A lone tryptophan, carried on a loop, was the most distinctive residue of the binding site on the high-affinity branched-chain amino acid transport ATP-binding protein. The site also offered nonpolar patches, charged side chains and exposed backbone.

Target sequence: MRQASIRQAGPQLEVRNLEVRYNGIQALHGVSFKVNRGEIVTLIGANGAGKSSILRAISGLIRFTGDIVFDGSDLGPIPAHSIVGLGIAHVPEGRGIFGNLTVQENLHLATWQRQGKGEVEADYDRVFALFPRLKERRQQPAGTLSGGEQQMLAVGRALMSRGRLLLLDEPSMGLAPRLVQEIFRIIEDINRTGTTILLVEQNANMALRIAHRAYVLETGRVVLAGTGLELSDNPRIKEAYLGA

The starting design was a three-helix minibinder of 72 residues: GEREEIERIKREGLREFMDAVAKLIEENASSEEKNEKFEQFKEKAQEMEESRGPELGRFFYNLLVIFQLILH

Here is the predicted structure of the unmutated complex.
Amino acid sequence: MRQASIRQAGPQLEVRNLEVRYNGIQALHGVSFKVNRGEIVTLIGANGAGKSSILRAISGLIRFTGDIVFDGSDLGPIPAHSIVGLGIAHVPEGRGIFGNLTVQENLHLATWQRQGKGEVEADYDRVFALFPRLKERRQQPAGTLSGGEQQMLAVGRALMSRGRLLLLDEPSMGLAPRLVQEIFRIIEDINRTGTTILLVEQNANMALRIAHRAYVLETGRVVLAGTGLELSDNPRIKEAYLGA
Amino acid sequence: GEREEIERIKREGLREFMDAVAKLIEENASSEEKNEKFEQFKEKAQEMEESRGPELGRFFYNLLVIFQLILH
């Protein structure tokens, strides 16, 4: 008997008319988009376009109006500290690692409340297969890693939570070009295992290359949407974001 | 200058965050205790965003993300 392939039964994440205000200043002006199961969806746009506010709303870190639904659950009433338990993992911008702890100790913090120690060991193995340089340095204090290695550690740490949806906040920012290519390849590898990804990026070239679908965000509004390929060929996007 | 002040606020904020997380772990804190501390940091993040701008806001919101990862 042939096993049926996994099919998208509808969006895993749906955001409808999302509005966010800070001290009366409106940062998001009715943003709507969807992320299907197993997709890489990217939001591209400049600093101040609202990309991080979208991730903050999904993660329950800010107040918002509108609807955010994940796997059929309305996220609005859910306490923010419980969001990771629903299967949403959030990798913030920057280097949120603990420099005085080793690589392995940083990864361990994400497993604090996990049962099944054999499963934790398998998670370490999976992370180290994705990031062999971290394996080589697993007993090294994280503060002595390069910036690119610290970014990889932050991604690896989030993977230890086994999220079904991974939110990535500008993971390529500040990385040398070779490491930018590497982090985007790793994002594709993570997605191939079935993880759904919402990727926020200013590096539109690489983000559009790996994305199934993309949304362009300007001044808190979605101004274009399409497949990664469609947007890569769009003259407005080429001129504004791709160096054409 | 302003850059030096921003970096000082980040360092103090990170120290305060690490101390709070360590205490919650050490005490095997209840869900209610975790939520109370989380809301305190959420208020701080909102204050930083509103009064100091997006760089400090982003820094403190990112600490909340790490809180969720460690203490869910």
């Amino acid at each position: 008997m042939r096993q049926a392939s996994i099919r998208q039964a509808g969006p895993q994440l749906e955001v409808r008319n999302l509005e966010v205000r800070y001290n009366g200043i409106q940062a998001l002006h009715g943003v709507s988009f969807k992320v299907n199961r197993g997709e890489i969806v990217t939001l591209i746009g400049a600093n101040g376009a609202g990309k991080s506010s979208i991730l903050r709303a999904i993660s329950g870190l800010i107040r918002f109006t509108g609807d955010i639904v994940f796997d059929g659950s309305d996220l609005g009433p859910i306490p923010a500290h419980s969001i990771v338990g629903l299967g949403i993992a959030h990798v913030p911008e920057g280097r949120g690692i603990f420099g005085n702890l080793t690589v392995q100790e940083n990864l361990h913090l994400a497993t604090w409340q996990r049962q099944g120690k054999g499963e934790v060991e398998a998670d370490y193995d999976r992370v180290f297969a994705l990031f062999p340089r971290l394996k080589e340095r697993r007993q090294q204090p994280a503060g002595t890693l390069s910036g690119g290695e610290q970014q990889m550690l932050a991604v690896g740490r989030a993977l230890m939570s086994r999220g079904r949806l991974l939110l990535l906040d500008e993971p390529s920012m500040g990385l040398a070009p070779r490491l930018v290519q590497e982090i985007f390849r790793i994002i594709e590898d993570i997605n191939r295992t079935g993880t759904t990804i919402l990727l926020v990026e200013q590096n539109a070239n690489m983000a559009l290359r790996i994305a199934h679908r993309a949304y362009v965000l300007e001044t808190g509004r979605v101004v274009l949407a399409g497949t990664g390929l469609e947007l890569s060929d769009n003259p407005r996007i080429k001129e504004a974001y791709l160096g054409a | 200058g302003e850059r030096e002040e921003i970096e000082r606020i980040k360092r103090e904020g990170l120290r305060e965050f690490m101390d709070a997380v360590a205490k919650l772990i050490e005490e095997n804190a209840s869900s209610e205790e975790k939520n109370e501390k989380f809301e305190q940091f959420k208020e701080k993040a909102q204050e930083m965003e509103e009064s100091r701008g997006p760089e400090l806001g982003r820094f403190f919101y990112n600490l909340l993300v790490i809180f969720q990862l460690i203490l869910h």

Its third helix supplied most of the interface. All structures and binding outcomes described here were computed, and none was measured. Substitutions always refer to the binder, and target residues are marked as such.

The first variant, R58Q, replaced a helix 3 arginine that lay against target E93 and formed a salt bridge with it. Predicted affinity went up relative to the starting design. The glutamine stayed against target E93 and added a hydrogen bond to target R56, so a neutral amide probably suited this spot between opposite charges better than a cation. R58Q became the running best.

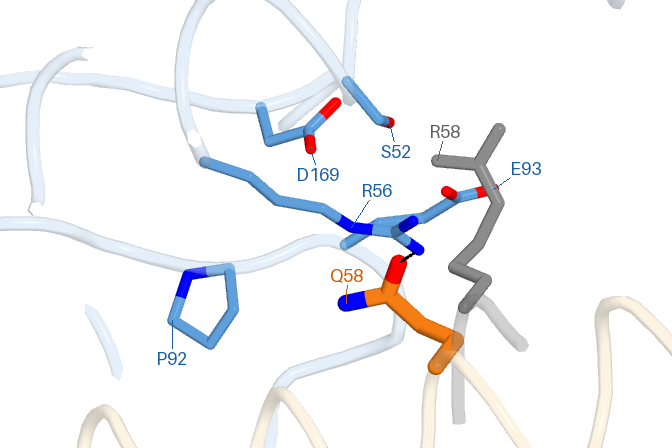
R58Q near target R56 and E93, with the old side chain in gray, the new one in orange and target residues in blue. These views use one predicted model apiece and draw its polar contacts as dashes; the text goes by what most predictions agree on, which may be fewer bonds.

D19E lengthened a helix 1 acid that had no consistent contact with the target. Its modelled effect on binding, judged against the running best, was about neutral. The glutamate found no partner either, and although binder E50 gained contact with target Y22, the substitution was not kept.

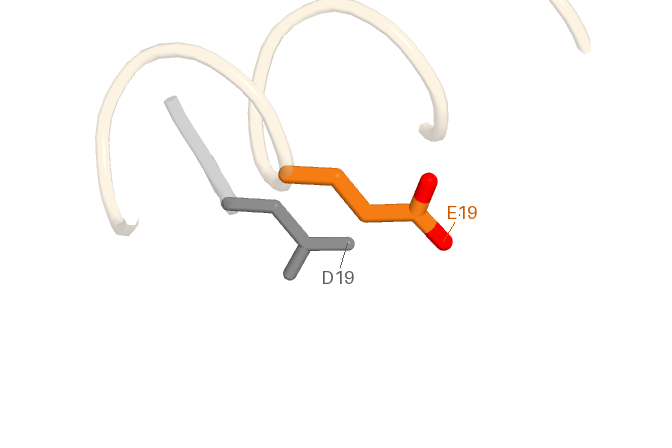
D19E, with no target residue near enough to be drawn.

Q46I changed a helix 2 glutamine that grazed target R63. Versus the running best, it was predicted to bind worse. The isoleucine made no lasting target contact. So small a change in contacts explained little, though a β-branched side chain may have suited the helix less well.

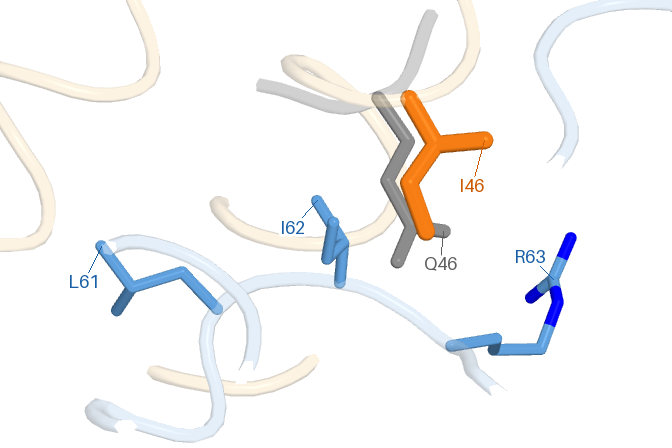
Q46I beside target L61, I62 and R63.

F38Y+Q68L altered helices 2 and 3. Binder F38 had rested on target A80, while binder Q68 had touched target V84 and hydrogen-bonded to the backbone of target S59 and A80. Set against the running best, the variant was a weaker binder in the prediction. The leucine met target A80 and H81 but could not form side-chain hydrogen bonds, the tyrosine made only glancing contacts, and binder K42 lost its bond to the backbone of target G60. Either substitution could have been responsible.

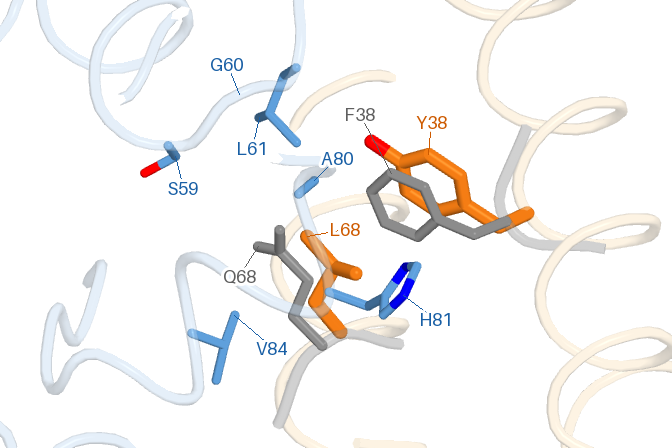
F38Y+Q68L among target S59, G60, A80, H81 and V84.

I25A+Q58R shortened the helix 1 isoleucine lying against the target tryptophan, W112, and replaced the glutamine that touched target E93 and bonded to target R56. The prediction classed the pair as affinity-reducing. The alanine still reached target W112, and the arginine traded the hydrogen bond for its former salt bridge. This agreed with the earlier preference for glutamine at position 58 and left the alanine's share unknown.

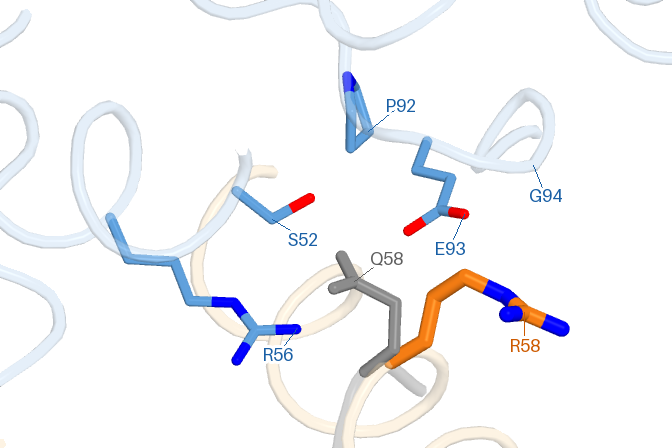
Q58R near target R56, P92 and E93.

I66L reshaped a helix 3 side chain in contact with target F98. Computed affinity rose above that of the running best. The leucine touched the same ring, so the contacts did not explain the gain; a closer fit or leucine's greater helix propensity may have contributed. The running best now carried R58Q+I66L.

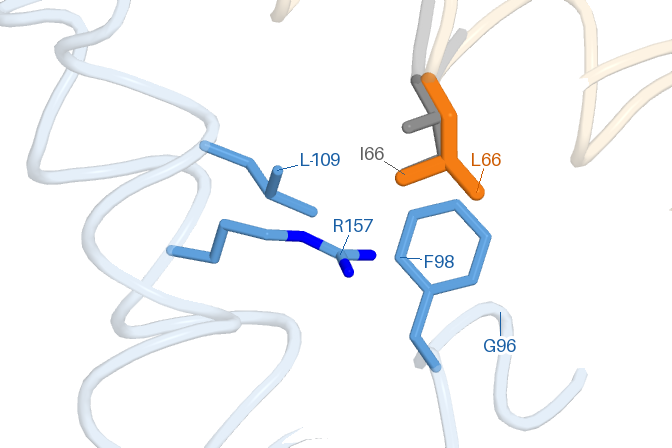
I66L with target G96, F98, L109 and R157.

N62D+Q68R put charges in place of two helix 3 amides. Binder N62 had touched target P92 and G96 and bonded to the backbone of target E93; binder Q68 had bonded to the target backbone at S59 and A80 while touching H81 and V84. The expected effect on binding was a reduction from the running best. The aspartate bonded instead to the backbone of target G94 and sat near the like charge of target D169, while the arginine retained only target S59. Both repulsion and the lost bond to target A80 were plausible costs.

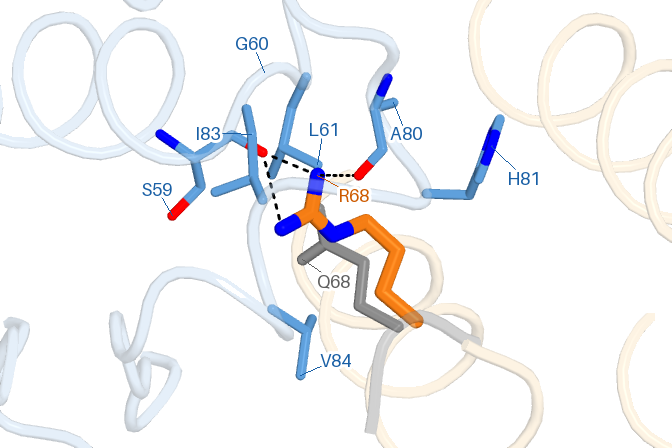
Q68R beside target S59, A80, H81 and V84.

S31N+F38H changed a helix 2 serine that skimmed target H81 and the phenylalanine lying against target A80 and H81. The pair was modelled as binding worse than the running best. Both new residues kept those contacts, but binder N62 parted from target G96 and binder Q68 from target V84. Helix 3 may have shifted, though neither substitution could be singled out.

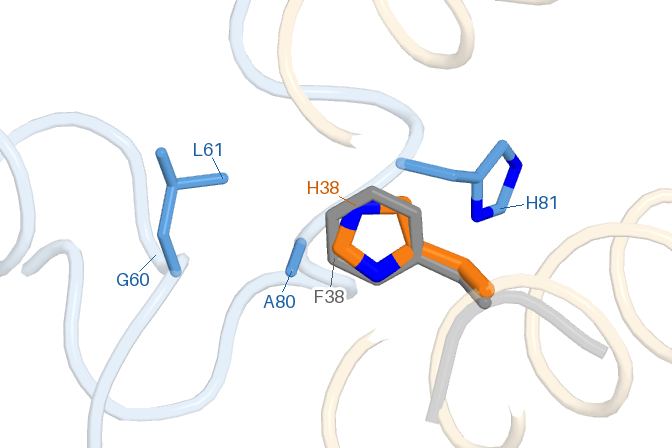
F38H near target G60, L61, A80 and H81.

K34Y replaced a helix 2 lysine that lay along target H81. The variant was a far weaker predicted binder than the running best. The tyrosine only brushed target Q113, and binder F38, F67 and Q68 all lost contact with target H81. The rigid ring seemed to have disturbed the whole cluster around that histidine.

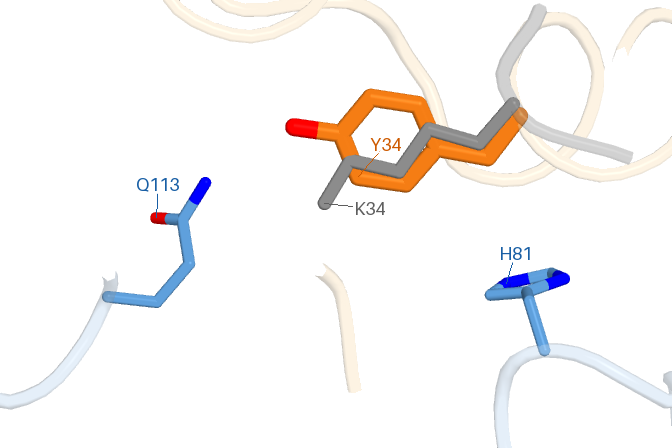
K34Y with target H81 and Q113.

K34R+L64Y changed the same lysine at target H81, along with a helix 3 leucine resting on target L61. This combination was computed to be strongly affinity-reducing. The binder could not be placed reliably on the target, so there were no new contacts to interpret and no basis for blaming one substitution.

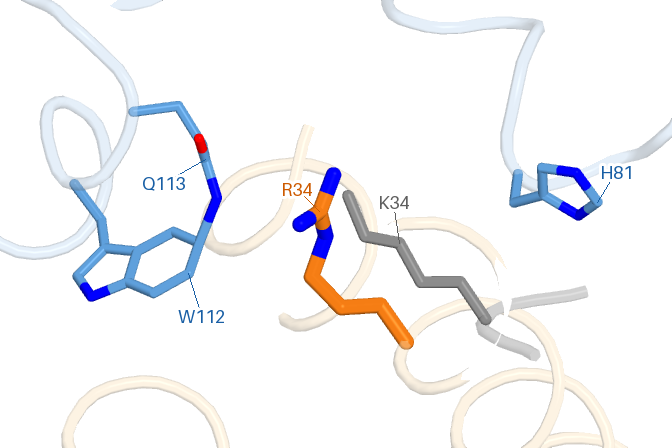
K34R with target H81, W112 and Q113.

K42E reversed the charge of a helix 2 lysine that hydrogen-bonded to the backbone of target G60 and lay across target L61 and I62. Predicted affinity fell below that of the running best. The glutamate kept only target L61, which binder Y61 ceased to touch. A carboxylate cannot donate a hydrogen bond to a backbone carbonyl, which was probably part of the cost.

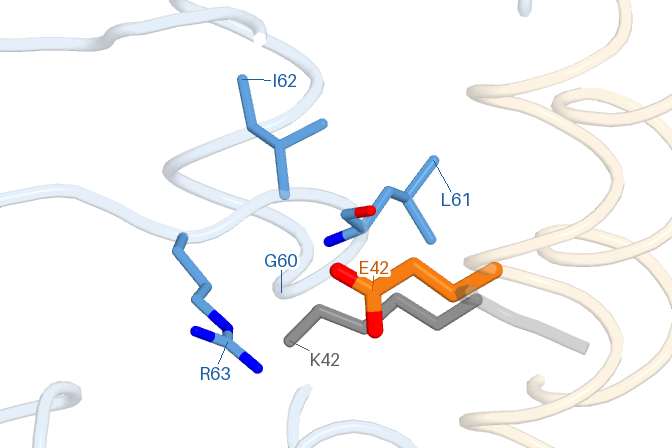
K42E beside target G60, L61, I62 and R63.

F38Y, this time alone, added a hydroxyl to the ring that contacted target A80 and H81. Judged against the running best, its modelled effect was a reduction in binding. The tyrosine kept both neighbors and bonded to the backbone of target G60, while binder K42 lost its own bond there, as it had in F38Y+Q68L. The hydroxyl may have displaced the lysine, making the new bond a poor exchange.

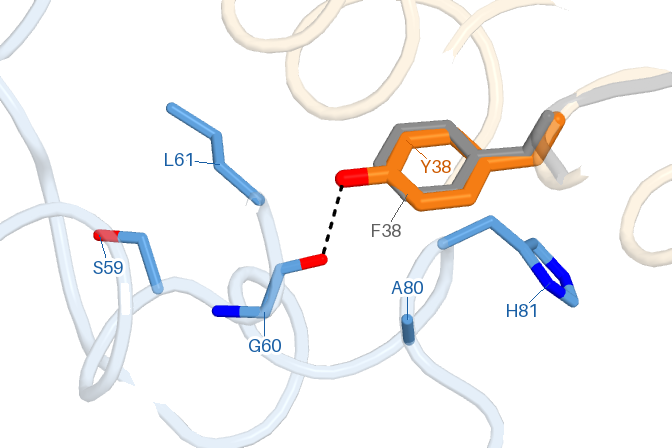
F38Y among target G60, L61, A80 and H81.

K42L placed a nonpolar side chain where the lysine had bonded to target G60 and touched target L61 and I62. Versus the running best, it was expected to bind far worse. The leucine retained only target L61, and contacts shifted elsewhere, with binder N35 replacing binder K34 at target H81. The missing hydrogen-bond donor was again a likely cause, although it did not explain why leucine fared worse than glutamate.

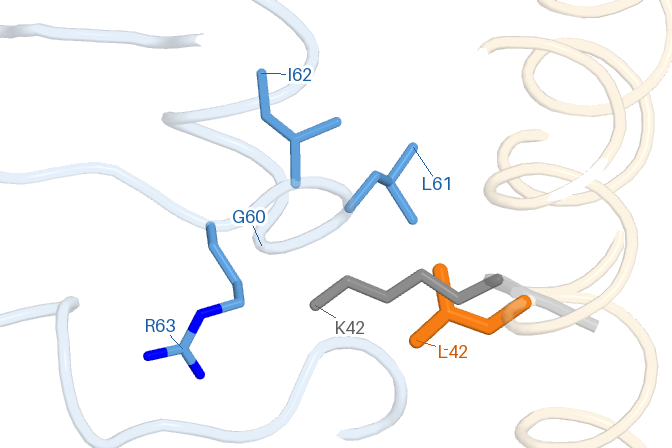
K42L near target G60, L61, I62 and R63.

K42R+E43D exchanged that lysine, with its bond to target G60, and the adjacent glutamate, which formed a salt bridge with target R63. Set against the running best, the variant was a stronger predicted binder. The arginine kept the backbone bond and lay against target L61 and R63, while the aspartate kept the salt bridge, perhaps offsetting repulsion between the arginines. Binder N35 also gained hydrogen bonds to target H81. Neither substitution was tested alone, and both joined R58Q+I66L in the running best.

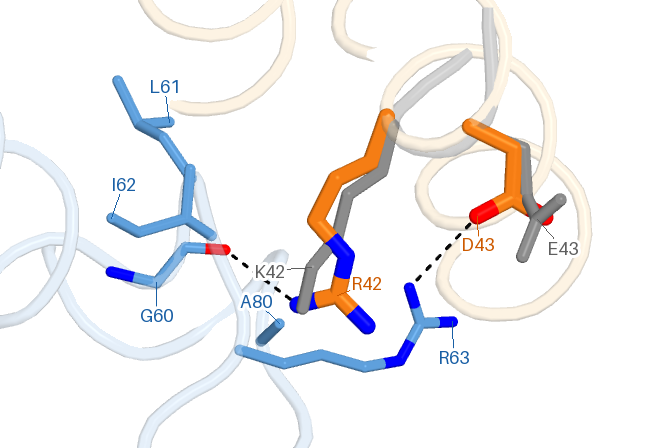
K42R+E43D with target G60, L61 and R63.

S31N+Q68W changed the serine at the fringe of target P79 and H81, and the glutamine bonded to the backbone of target S59 and A80. The prediction classed this variant as sharply affinity-reducing. The asparagine settled against target H81, and the tryptophan covered target A80, H81 and V84 without the backbone bonds. Binder N35 also lost its bond to target A80. Added bulk apparently could not make up for the missing polar contacts, though the two substitutions were not separated.

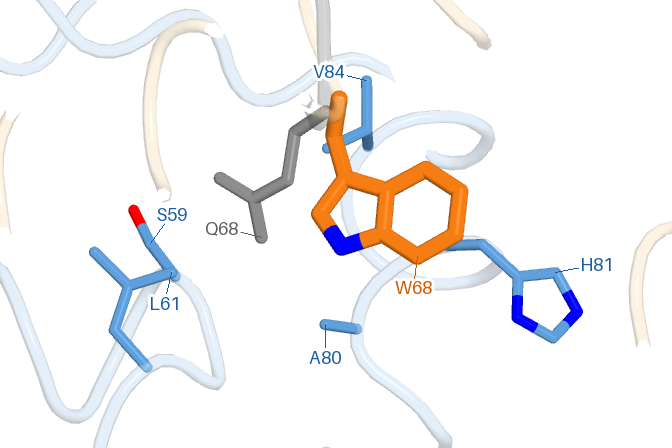
Q68W among target S59, A80, H81 and V84.

R42P+E50M replaced the arginine bonded to target G60 and a helix 2 glutamate touching target N23. Computed affinity dropped far below that of the running best. The proline scarcely reached target L61, the methionine only grazed target I25, and binder N35 lost its hydrogen bonds to target A80 and H81. Proline offers no donor and may have distorted helix 2, but a cost from methionine could not be excluded.

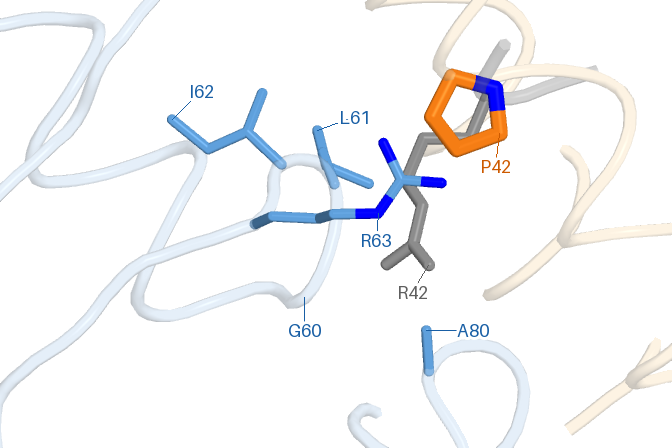
R42P beside target G60, L61 and R63.

L66M introduced a more flexible side chain where leucine met target F98. Its predicted effect on binding was roughly neutral against the running best. The methionine kept that contact and also reached target R157, a gain perhaps cancelled by the cost of ordering a flexible chain. Leucine was retained.

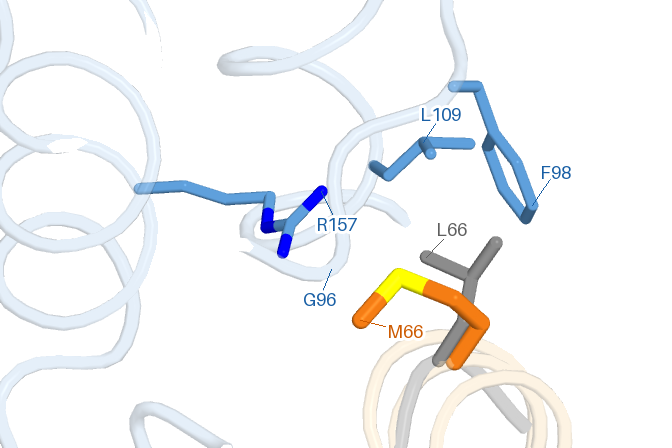
L66M with target G96, F98, L109 and R157.

L69I+I70L swapped isomers at the end of helix 3. Binder L69 had touched target A110 and R157, while binder I70 had touched target L109 and W112 and bonded through its own backbone to target Q113. The pair was predicted to bind about as well as the running best. Most contacts survived, although binder positions 25 and 70 lost target W112 and binder L14 lost target F98. This patch seemed tolerant of altered branching, and the pair was not carried forward.

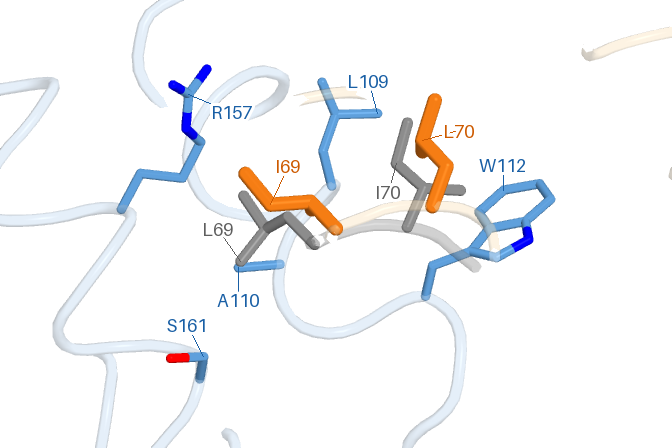
L69I+I70L among target L109, A110, W112 and R157.

The best design overall carried K42R+E43D+R58Q+I66L. It was predicted to bind far better than the starting design, and its interface was modelled with confidence.

Final sequence: GEREEIERIKREGLREFMDAVAKLIEENASSEEKNEKFEQFRDKAQEMEESRGPELGQFFYNLLVLFQLILH

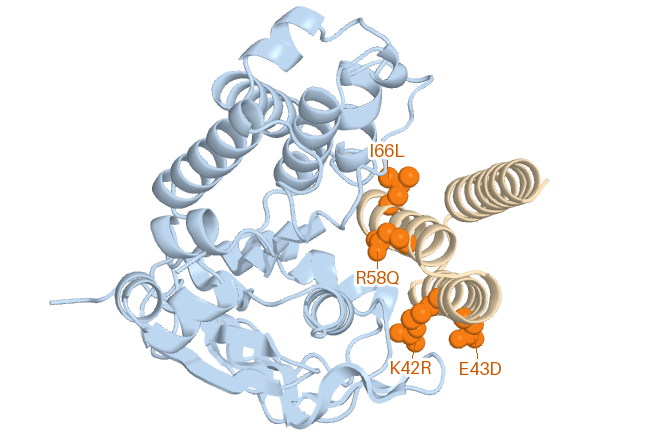
The final complex, with the target in pale blue, the binder in pale orange and the side chains that differ from the start as orange spheres.

The predictions favored a binder that hydrogen-bonded to the target's exposed backbone. On helix 2, that meant a long cationic donor at position 42 for target G60, best as arginine paired with aspartate at 43 facing target R63. Binder K34, N35 and F38 gathered around target H81, with phenylalanine preferred to tyrosine. On helix 3, the favored polar residues were neutral amides: Q58 between target R56 and E93, N62 at the backbone of target E93, and Q68 at the backbone of target S59 and A80. The evidence for positions 62 and 68 came only from paired substitutions.

For the nonpolar surface, the predictions favored leucine or methionine at binder position 66 against target F98, and accepted either tested arrangement of leucine and isoleucine at 69 and 70. Binder Y61 and V65 covered the target around L61 and P92 but were never varied. The predictions argued against tyrosine at binder position 34, isoleucine at 46 and any loss of the donor at 42, and more tentatively against histidine at 38, an acid at 62, the K34R+L64Y pair, and trading the amide at 68 for bulk, charge or a nonpolar side chain.